Designing a minibinder against dromaiocalcin-2

The target was dromaiocalcin-2 from the emu, Dromaius novaehollandiae.

Target sequence: EEEIGCTSGWVPFDGRCYGFFPQELSWRRAESFCQRLGARTHLVSIHNEEEHQAIISMLASSQPYSDSEEQEANGDVWIGLRLSLRRLWEWSDGTKLDYGSWYRDVLPRRRACAALEDTADFASWDVELCSDRKPFICAYRT

Starting binder sequence: HRRRDDDDDDEEEDRQLARLQDVLPAFIQYIQRNGIPPSDYERELLAFFRRNGMSELYSDDELAMYADQIALMLRQLAQ

Predicted starting complex, target first:
Amino acid sequence: EEEIGCTSGWVPFDGRCYGFFPQELSWRRAESFCQRLGARTHLVSIHNEEEHQAIISMLASSQPYSDSEEQEANGDVWIGLRLSLRRLWEWSDGTKLDYGSWYRDVLPRRRACAALEDTADFASWDVELCSDRKPFICAYRT
Amino acid sequence: HRRRDDDDDDEEEDRQLARLQDVLPAFIQYIQRNGIPPSDYERELLAFFRRNGMSELYSDDELAMYADQIALMLRQLAQ
């Protein structure tokens, strides 16, 4: 089981494992859910274009385009990026913010969380209210 | 013990956010009007913060971190 093994059903990429969860939770509850799966498991961080594309491919396989018919943002997907009280974006897993794919200039109010936009085929990140309920991606490093 | 801190902290954080929100649109105009290349955004933004009095509200480390993150965002939006 120790080859490039990820937990069953999770997608491997470059030493990390990614799992998509269709349950709709607030950002904080999604992060807590991820942490309960494993000591080093958090909402996903994304650090380069290749990783971003691997995640997009996983989402395309897990969530066929079909459910965007409802016209709501319930197809967007939480990632581990949130705006702190000091207005610094921070990954929940503590890694450096060194890559981004923002849809537009965002001037967040006080607290904001980032999601992959379904309407952009998950290629863009947008700022949402952290209390919104969304599906999410957990990740851990092997 | 005397508690004045929670209200003061909130007001300061709100003031800080409002100032940042004021300065960023002005910086965006500045880089557009002056043809600042994306590779210079971080350095230029840090200098812009200082010219606009942001050191009164933020430490040097905070300003450097803001300049780094916002420049990253602006470079990607400029694509």

All structures, and the effect of every change in sequence, were inferred from computational predictions rather than measured.

The first variant combined two swaps in the binder, E to K at position 62 and Q to L at position 69, and it underperformed the starting design in silico. E62 had only grazed target R86, whereas Q69 had rested against target L88, W89 and L97 and hydrogen-bonded to the W89 backbone. A leucine side chain cannot form that bond, which may explain the loss, although the variant could not be placed reliably and the charge reversal may also have mattered.

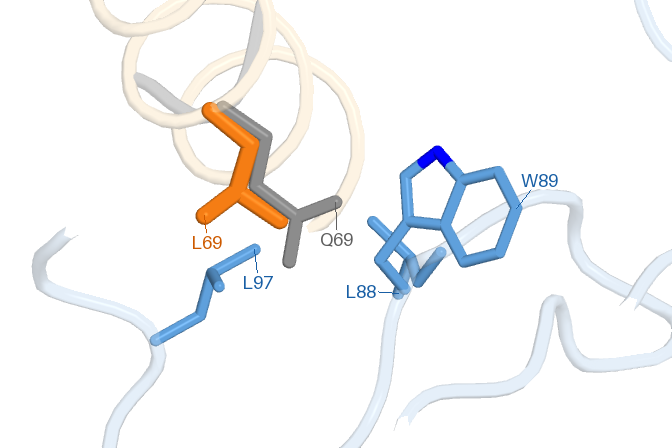
Q to L at position 69, overlaid on the earlier pose, with the old side chain in gray, the new one in orange, and target L88, W89 and L97 in blue. Dashes in these pictures mark polar contacts in a single prediction; the discussion ignores those that don't recur across predictions.

Swapping Q to E at position 16 and L to F at position 24 left predicted affinity about the same. Q16 had brushed target R87, and L24 had lain against target L107. The new side chains had no dependable placement, and neither was kept.

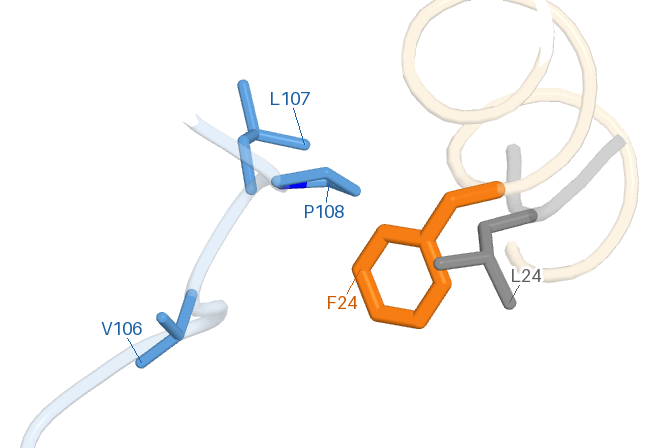
L to F at position 24, with target V106, L107 and P108.

L to M at position 24 also made no appreciable difference in silico and was set aside. Its pose was uncertain, but together with the previous variant it suggested that the site beside target L107 tolerated several hydrophobic shapes.

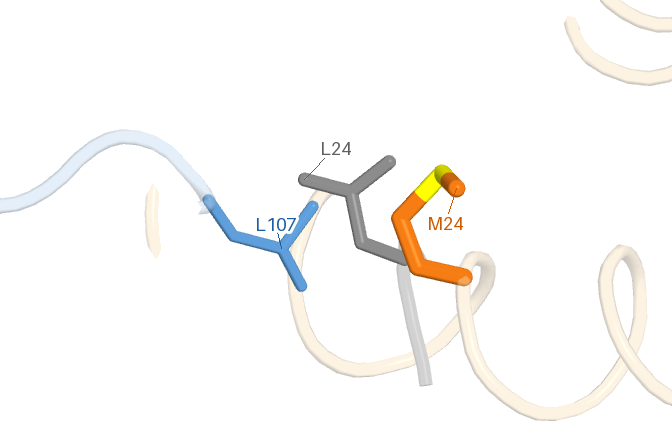
L to M at position 24, with target L107.

Y to D at position 66 was expected to reduce affinity. The tyrosine had covered target R87 and L88 while hydrogen-bonding to the backbone of target R86. No reliable complex emerged, but the short, charged aspartate probably could not replace the reach and surface of the ring.

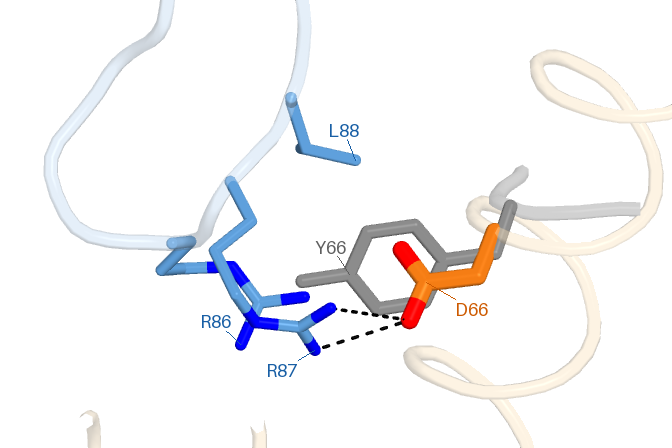
Y to D at position 66, with target R86, R87 and L88.

With L to F at position 20, computed performance was essentially unchanged. The leucine had made no consistent contact with the target, and the placement of the phenylalanine was unresolved. The starting sequence remained the working design.

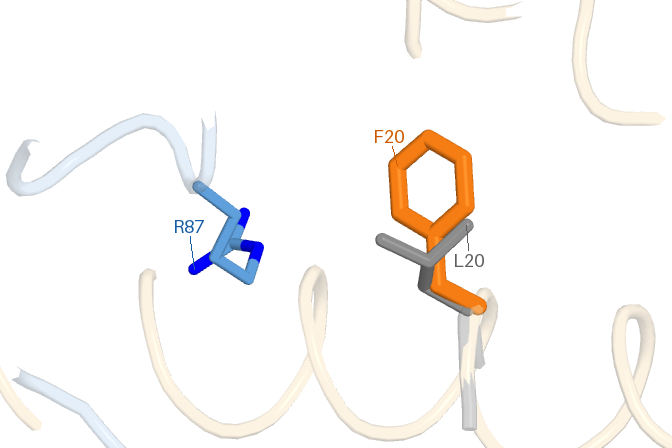
L to F at position 20, overlaid on the earlier pose, with target R87.

I to Y at position 70 outperformed the working design in silico. Isoleucine had not steadily engaged the target, but tyrosine lay against target V106 and P108 and hydrogen-bonded to the backbone of target R87. A long ring with a polar tip seemed to suit this site, where nonpolar side chains adjoined accessible backbone. Binder E13 and L24 also gained contact with target L85 and P108, respectively. Y70 was carried forward.

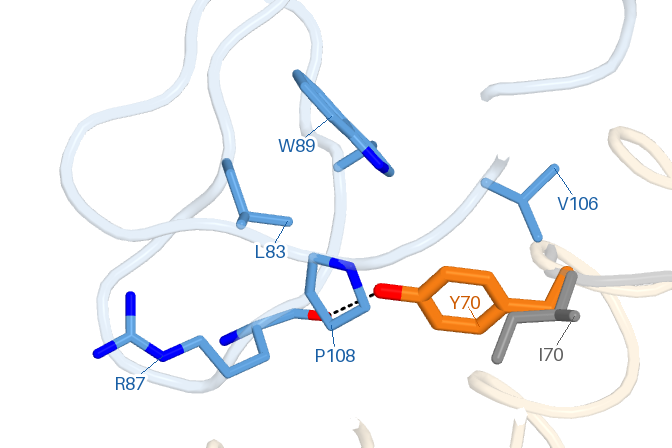
I to Y at position 70, with target L83, R87, W89, V106 and P108.

L to I at position 63 was predicted to be neutral and was not adopted. Neither isomer made a lasting contact with the target.

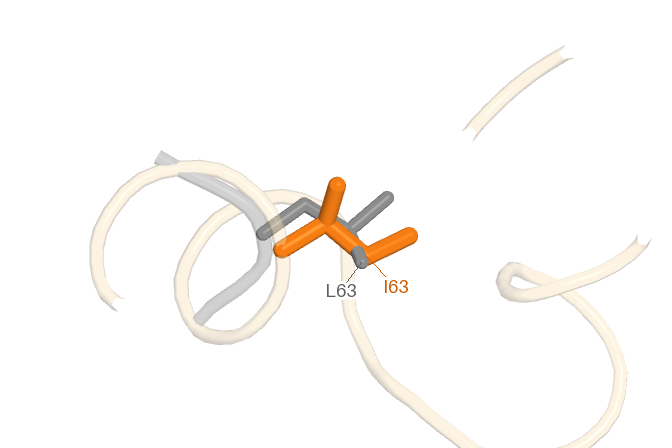
L to I at position 63, with no target residue near enough to show.

Expected affinity likewise held steady after R to S at position 3. This binder loop position did not engage the target with either residue, and the arginine stayed.

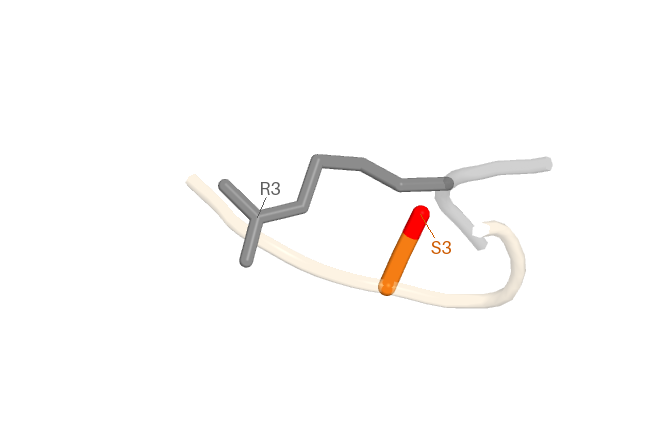
R to S at position 3, with the old binder overlaid on the new pose and no target residue within range.

Q to L at position 69, paired with L to V at position 77, was expected to reduce affinity sharply. The variant had no trustworthy pose. It removed the amide that had bonded to the backbone of target W89 and shortened a side chain that had reached target R104, D105 and V106, so either swap could have contributed.

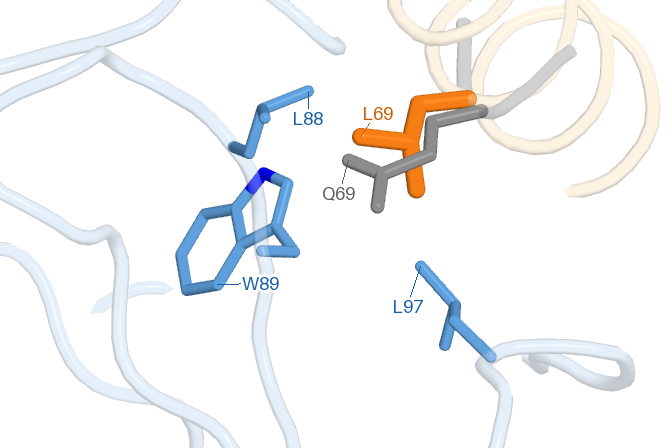
Q to L at position 69, overlaid on the earlier pose, with target L88, W89 and L97.

A variant carrying E to A at position 13 and Q to K at position 69 underperformed by a wide margin in silico. E13 had touched target L85, while Q69 had sat among target L88, W89 and L97. Placing a charge in those nonpolar surroundings was plausibly costly, but the pose was uncertain and the two effects could not be separated.

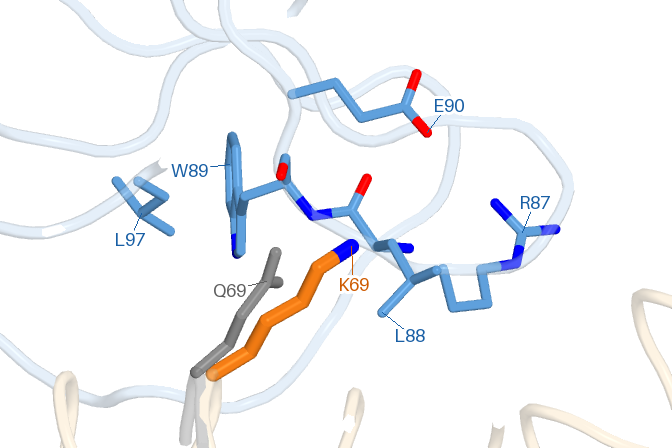
Q to K at position 69, overlaid on the earlier pose, with target R87, L88, W89, E90 and L97.

M to E at position 65 together with Q to N at position 69 was expected to enhance affinity. Glutamate kept methionine's contact with target L88 and added a salt bridge to target R86. The shorter asparagine no longer reached target L97, but still met L88 and W89 and preserved the backbone hydrogen bond. Elsewhere, binder Y70 gained contact with target W89, while binder D68 lost a salt bridge to target K96. The benefit could have come from the new charge pair, the more compact amide or both, and both swaps entered the working design.

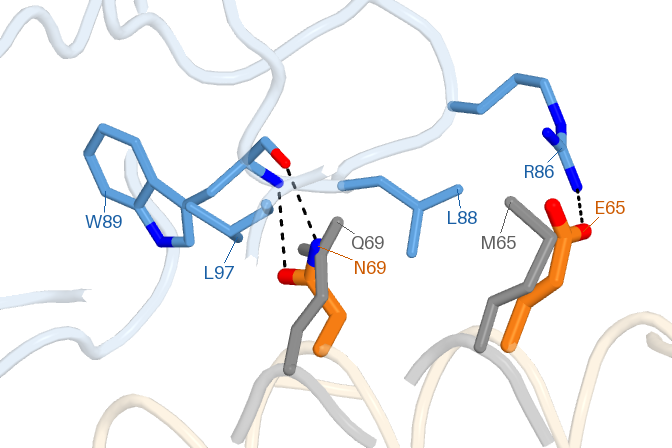
Q to N at position 69 and M to E at position 65, with target R86, L88, W89 and L97.

P to A at position 25 outperformed that design in silico and was retained. The contacts did not clearly explain why. Proline had pressed against target L107, which alanine hardly reached; binder Q21 gained packing against target P108, and binder E13 lost a backbone hydrogen bond with target R87. Because proline disrupts helices and alanine favors them, the binder's first helix may have become more regular.

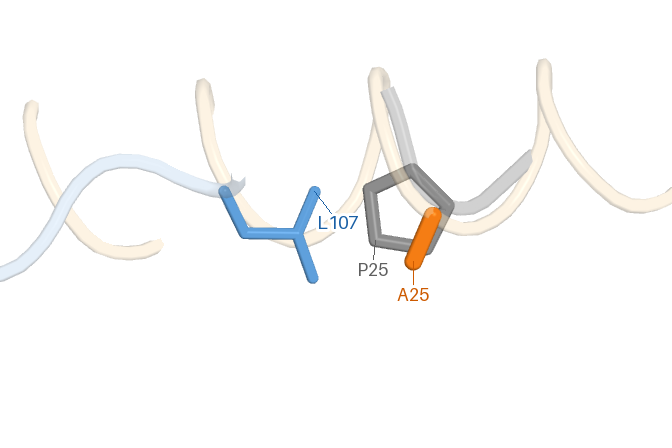
P to A at position 25, with target L107.

Combining E to D at position 62 with L to F at position 77 was expected to reduce affinity. Aspartate formed a salt bridge with target R86, which glutamate had only skimmed. Phenylalanine kept leucine's contacts with target W102 and R104 and traded D105 for Y103, while binder Q76 gained hydrogen bonds to the target backbone at S101 and W102. These apparently useful contacts did not account for the result.

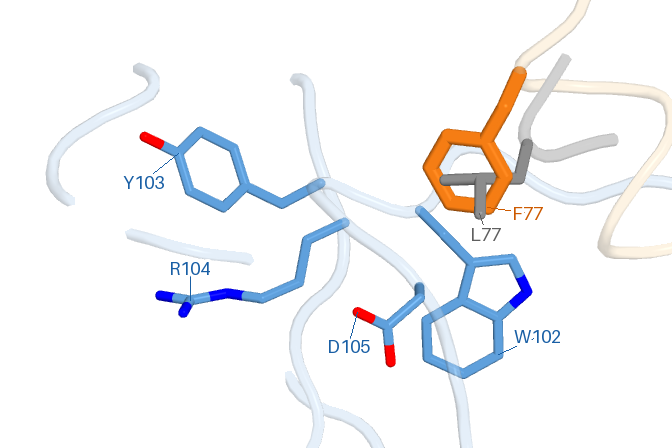
L to F at position 77, with target W102, Y103, R104 and D105.

L to R at position 24 greatly underperformed in silico. Leucine had rested on target L107 and P108, and the arginine variant gave no reliable pose. Since phenylalanine and methionine had been tolerated in an earlier design, this nonpolar patch probably accepted changes of shape more readily than a charge.

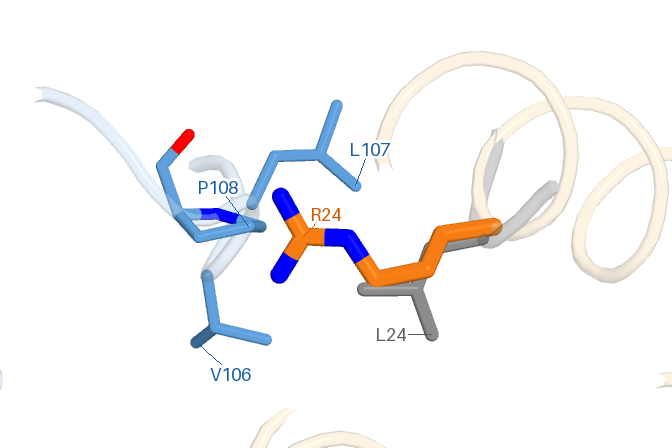
L to R at position 24, overlaid on the earlier pose, with target V106, L107 and P108.

For A to Y at position 25 with N to K at position 69, a large reduction in affinity was predicted. Tyrosine, like alanine, scarcely met target L107. Lysine touched target L97 but gave up L88, W89 and the backbone hydrogen bond, and binder L72 lost its own contact with L97. This made position 69 the likelier cause, although neither swap was tested alone.

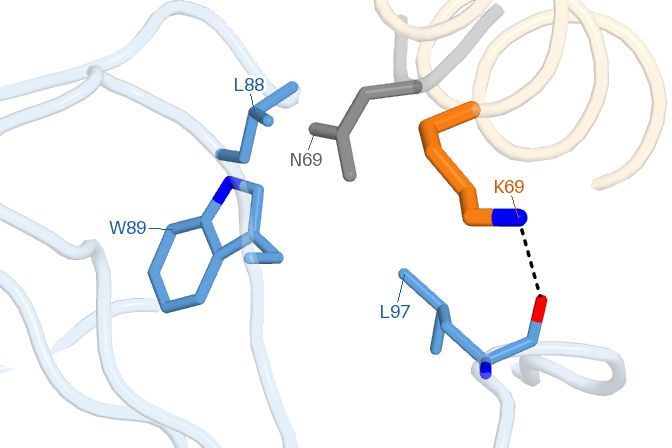
N to K at position 69, with target L88, W89 and L97.

Q to R at position 21 with L to F at position 72 was expected to enhance affinity. Arginine preserved glutamine's packing and backbone hydrogen bond at target P108 and also lay along L107. Phenylalanine extended leucine's coverage of target L97 and D98 to Y99, and binder Q76 gained a hydrogen bond to the backbone of target G100. Both larger residues thus broadened existing contacts, a plausible source of their joint benefit, and both were carried forward.

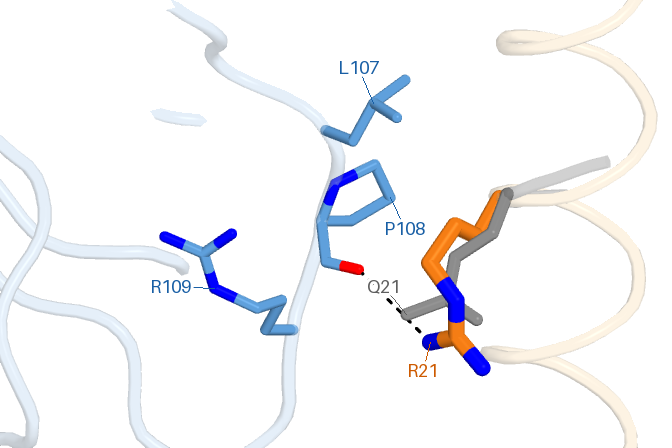
Q to R at position 21, with target L107, P108 and R109.

L to V at position 17 with N to E at position 69 underperformed heavily in silico. Valine still met target R87, P108 and R109 but no longer R110. Glutamate retained asparagine's contacts, including the backbone bond to target W89, and also reached L97. Binder Y66 gained packing against target R86, while binder I28 and M73 lost target L107 and L97, respectively. Thinner packing or a partly buried charge might have been responsible, but the contact changes were modest for so large a drop.

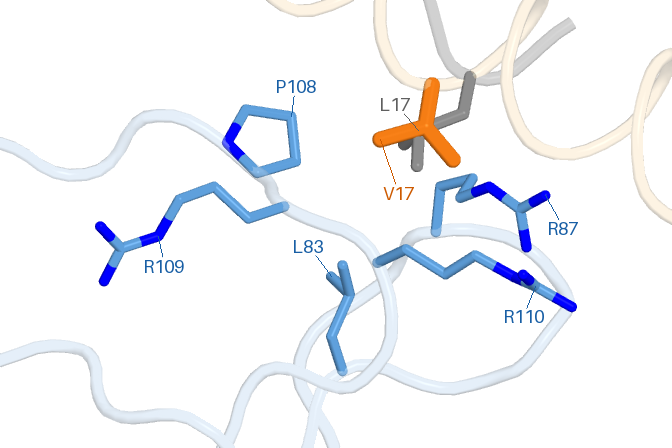
L to V at position 17, with target L83, R87, P108, R109 and R110.

The best design overall carried R21, A25, E65, N69, Y70 and F72. It far outperformed the starting design in silico, and its interface was predicted with confidence.

Final binder sequence: HRRRDDDDDDEEEDRQLARLRDVLAAFIQYIQRNGIPPSDYERELLAFFRRNGMSELYSDDELAEYADNYAFMLRQLAQ

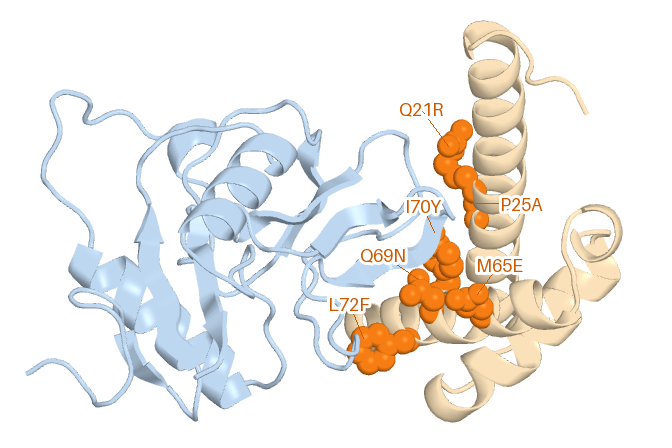
The whole final complex, with the target in pale blue, the binder in pale orange and the side chains that differ from the start as orange spheres.

Against this target, the predictions favored a binder that combined nonpolar packing with hydrogen bonds to exposed backbone. On the binder's third helix, that meant tyrosines at positions 66 and 70, bonded to the backbone of target R86 and R87, and a neutral amide at position 69 facing target W89. Glutamate at position 65 beside target R86 and phenylalanine at position 72 over target L97 to Y99 were also favored, though each only as half of a pair. Binder M73 and L77 supplied hydrophobic cover around target W102.

On the first helix, the favored design had leucine at position 17 along target P108 to R110, a long hydrogen-bond donor at position 21, a hydrophobic residue at position 24 near target P108, and alanine in place of proline at position 25. The predictions argued against arginine at position 24 and aspartate at position 66. Every variant with leucine, lysine or glutamate at position 69 also fared worse, as did those altering binder L17, E62 or L77, although each of these variants contained two swaps.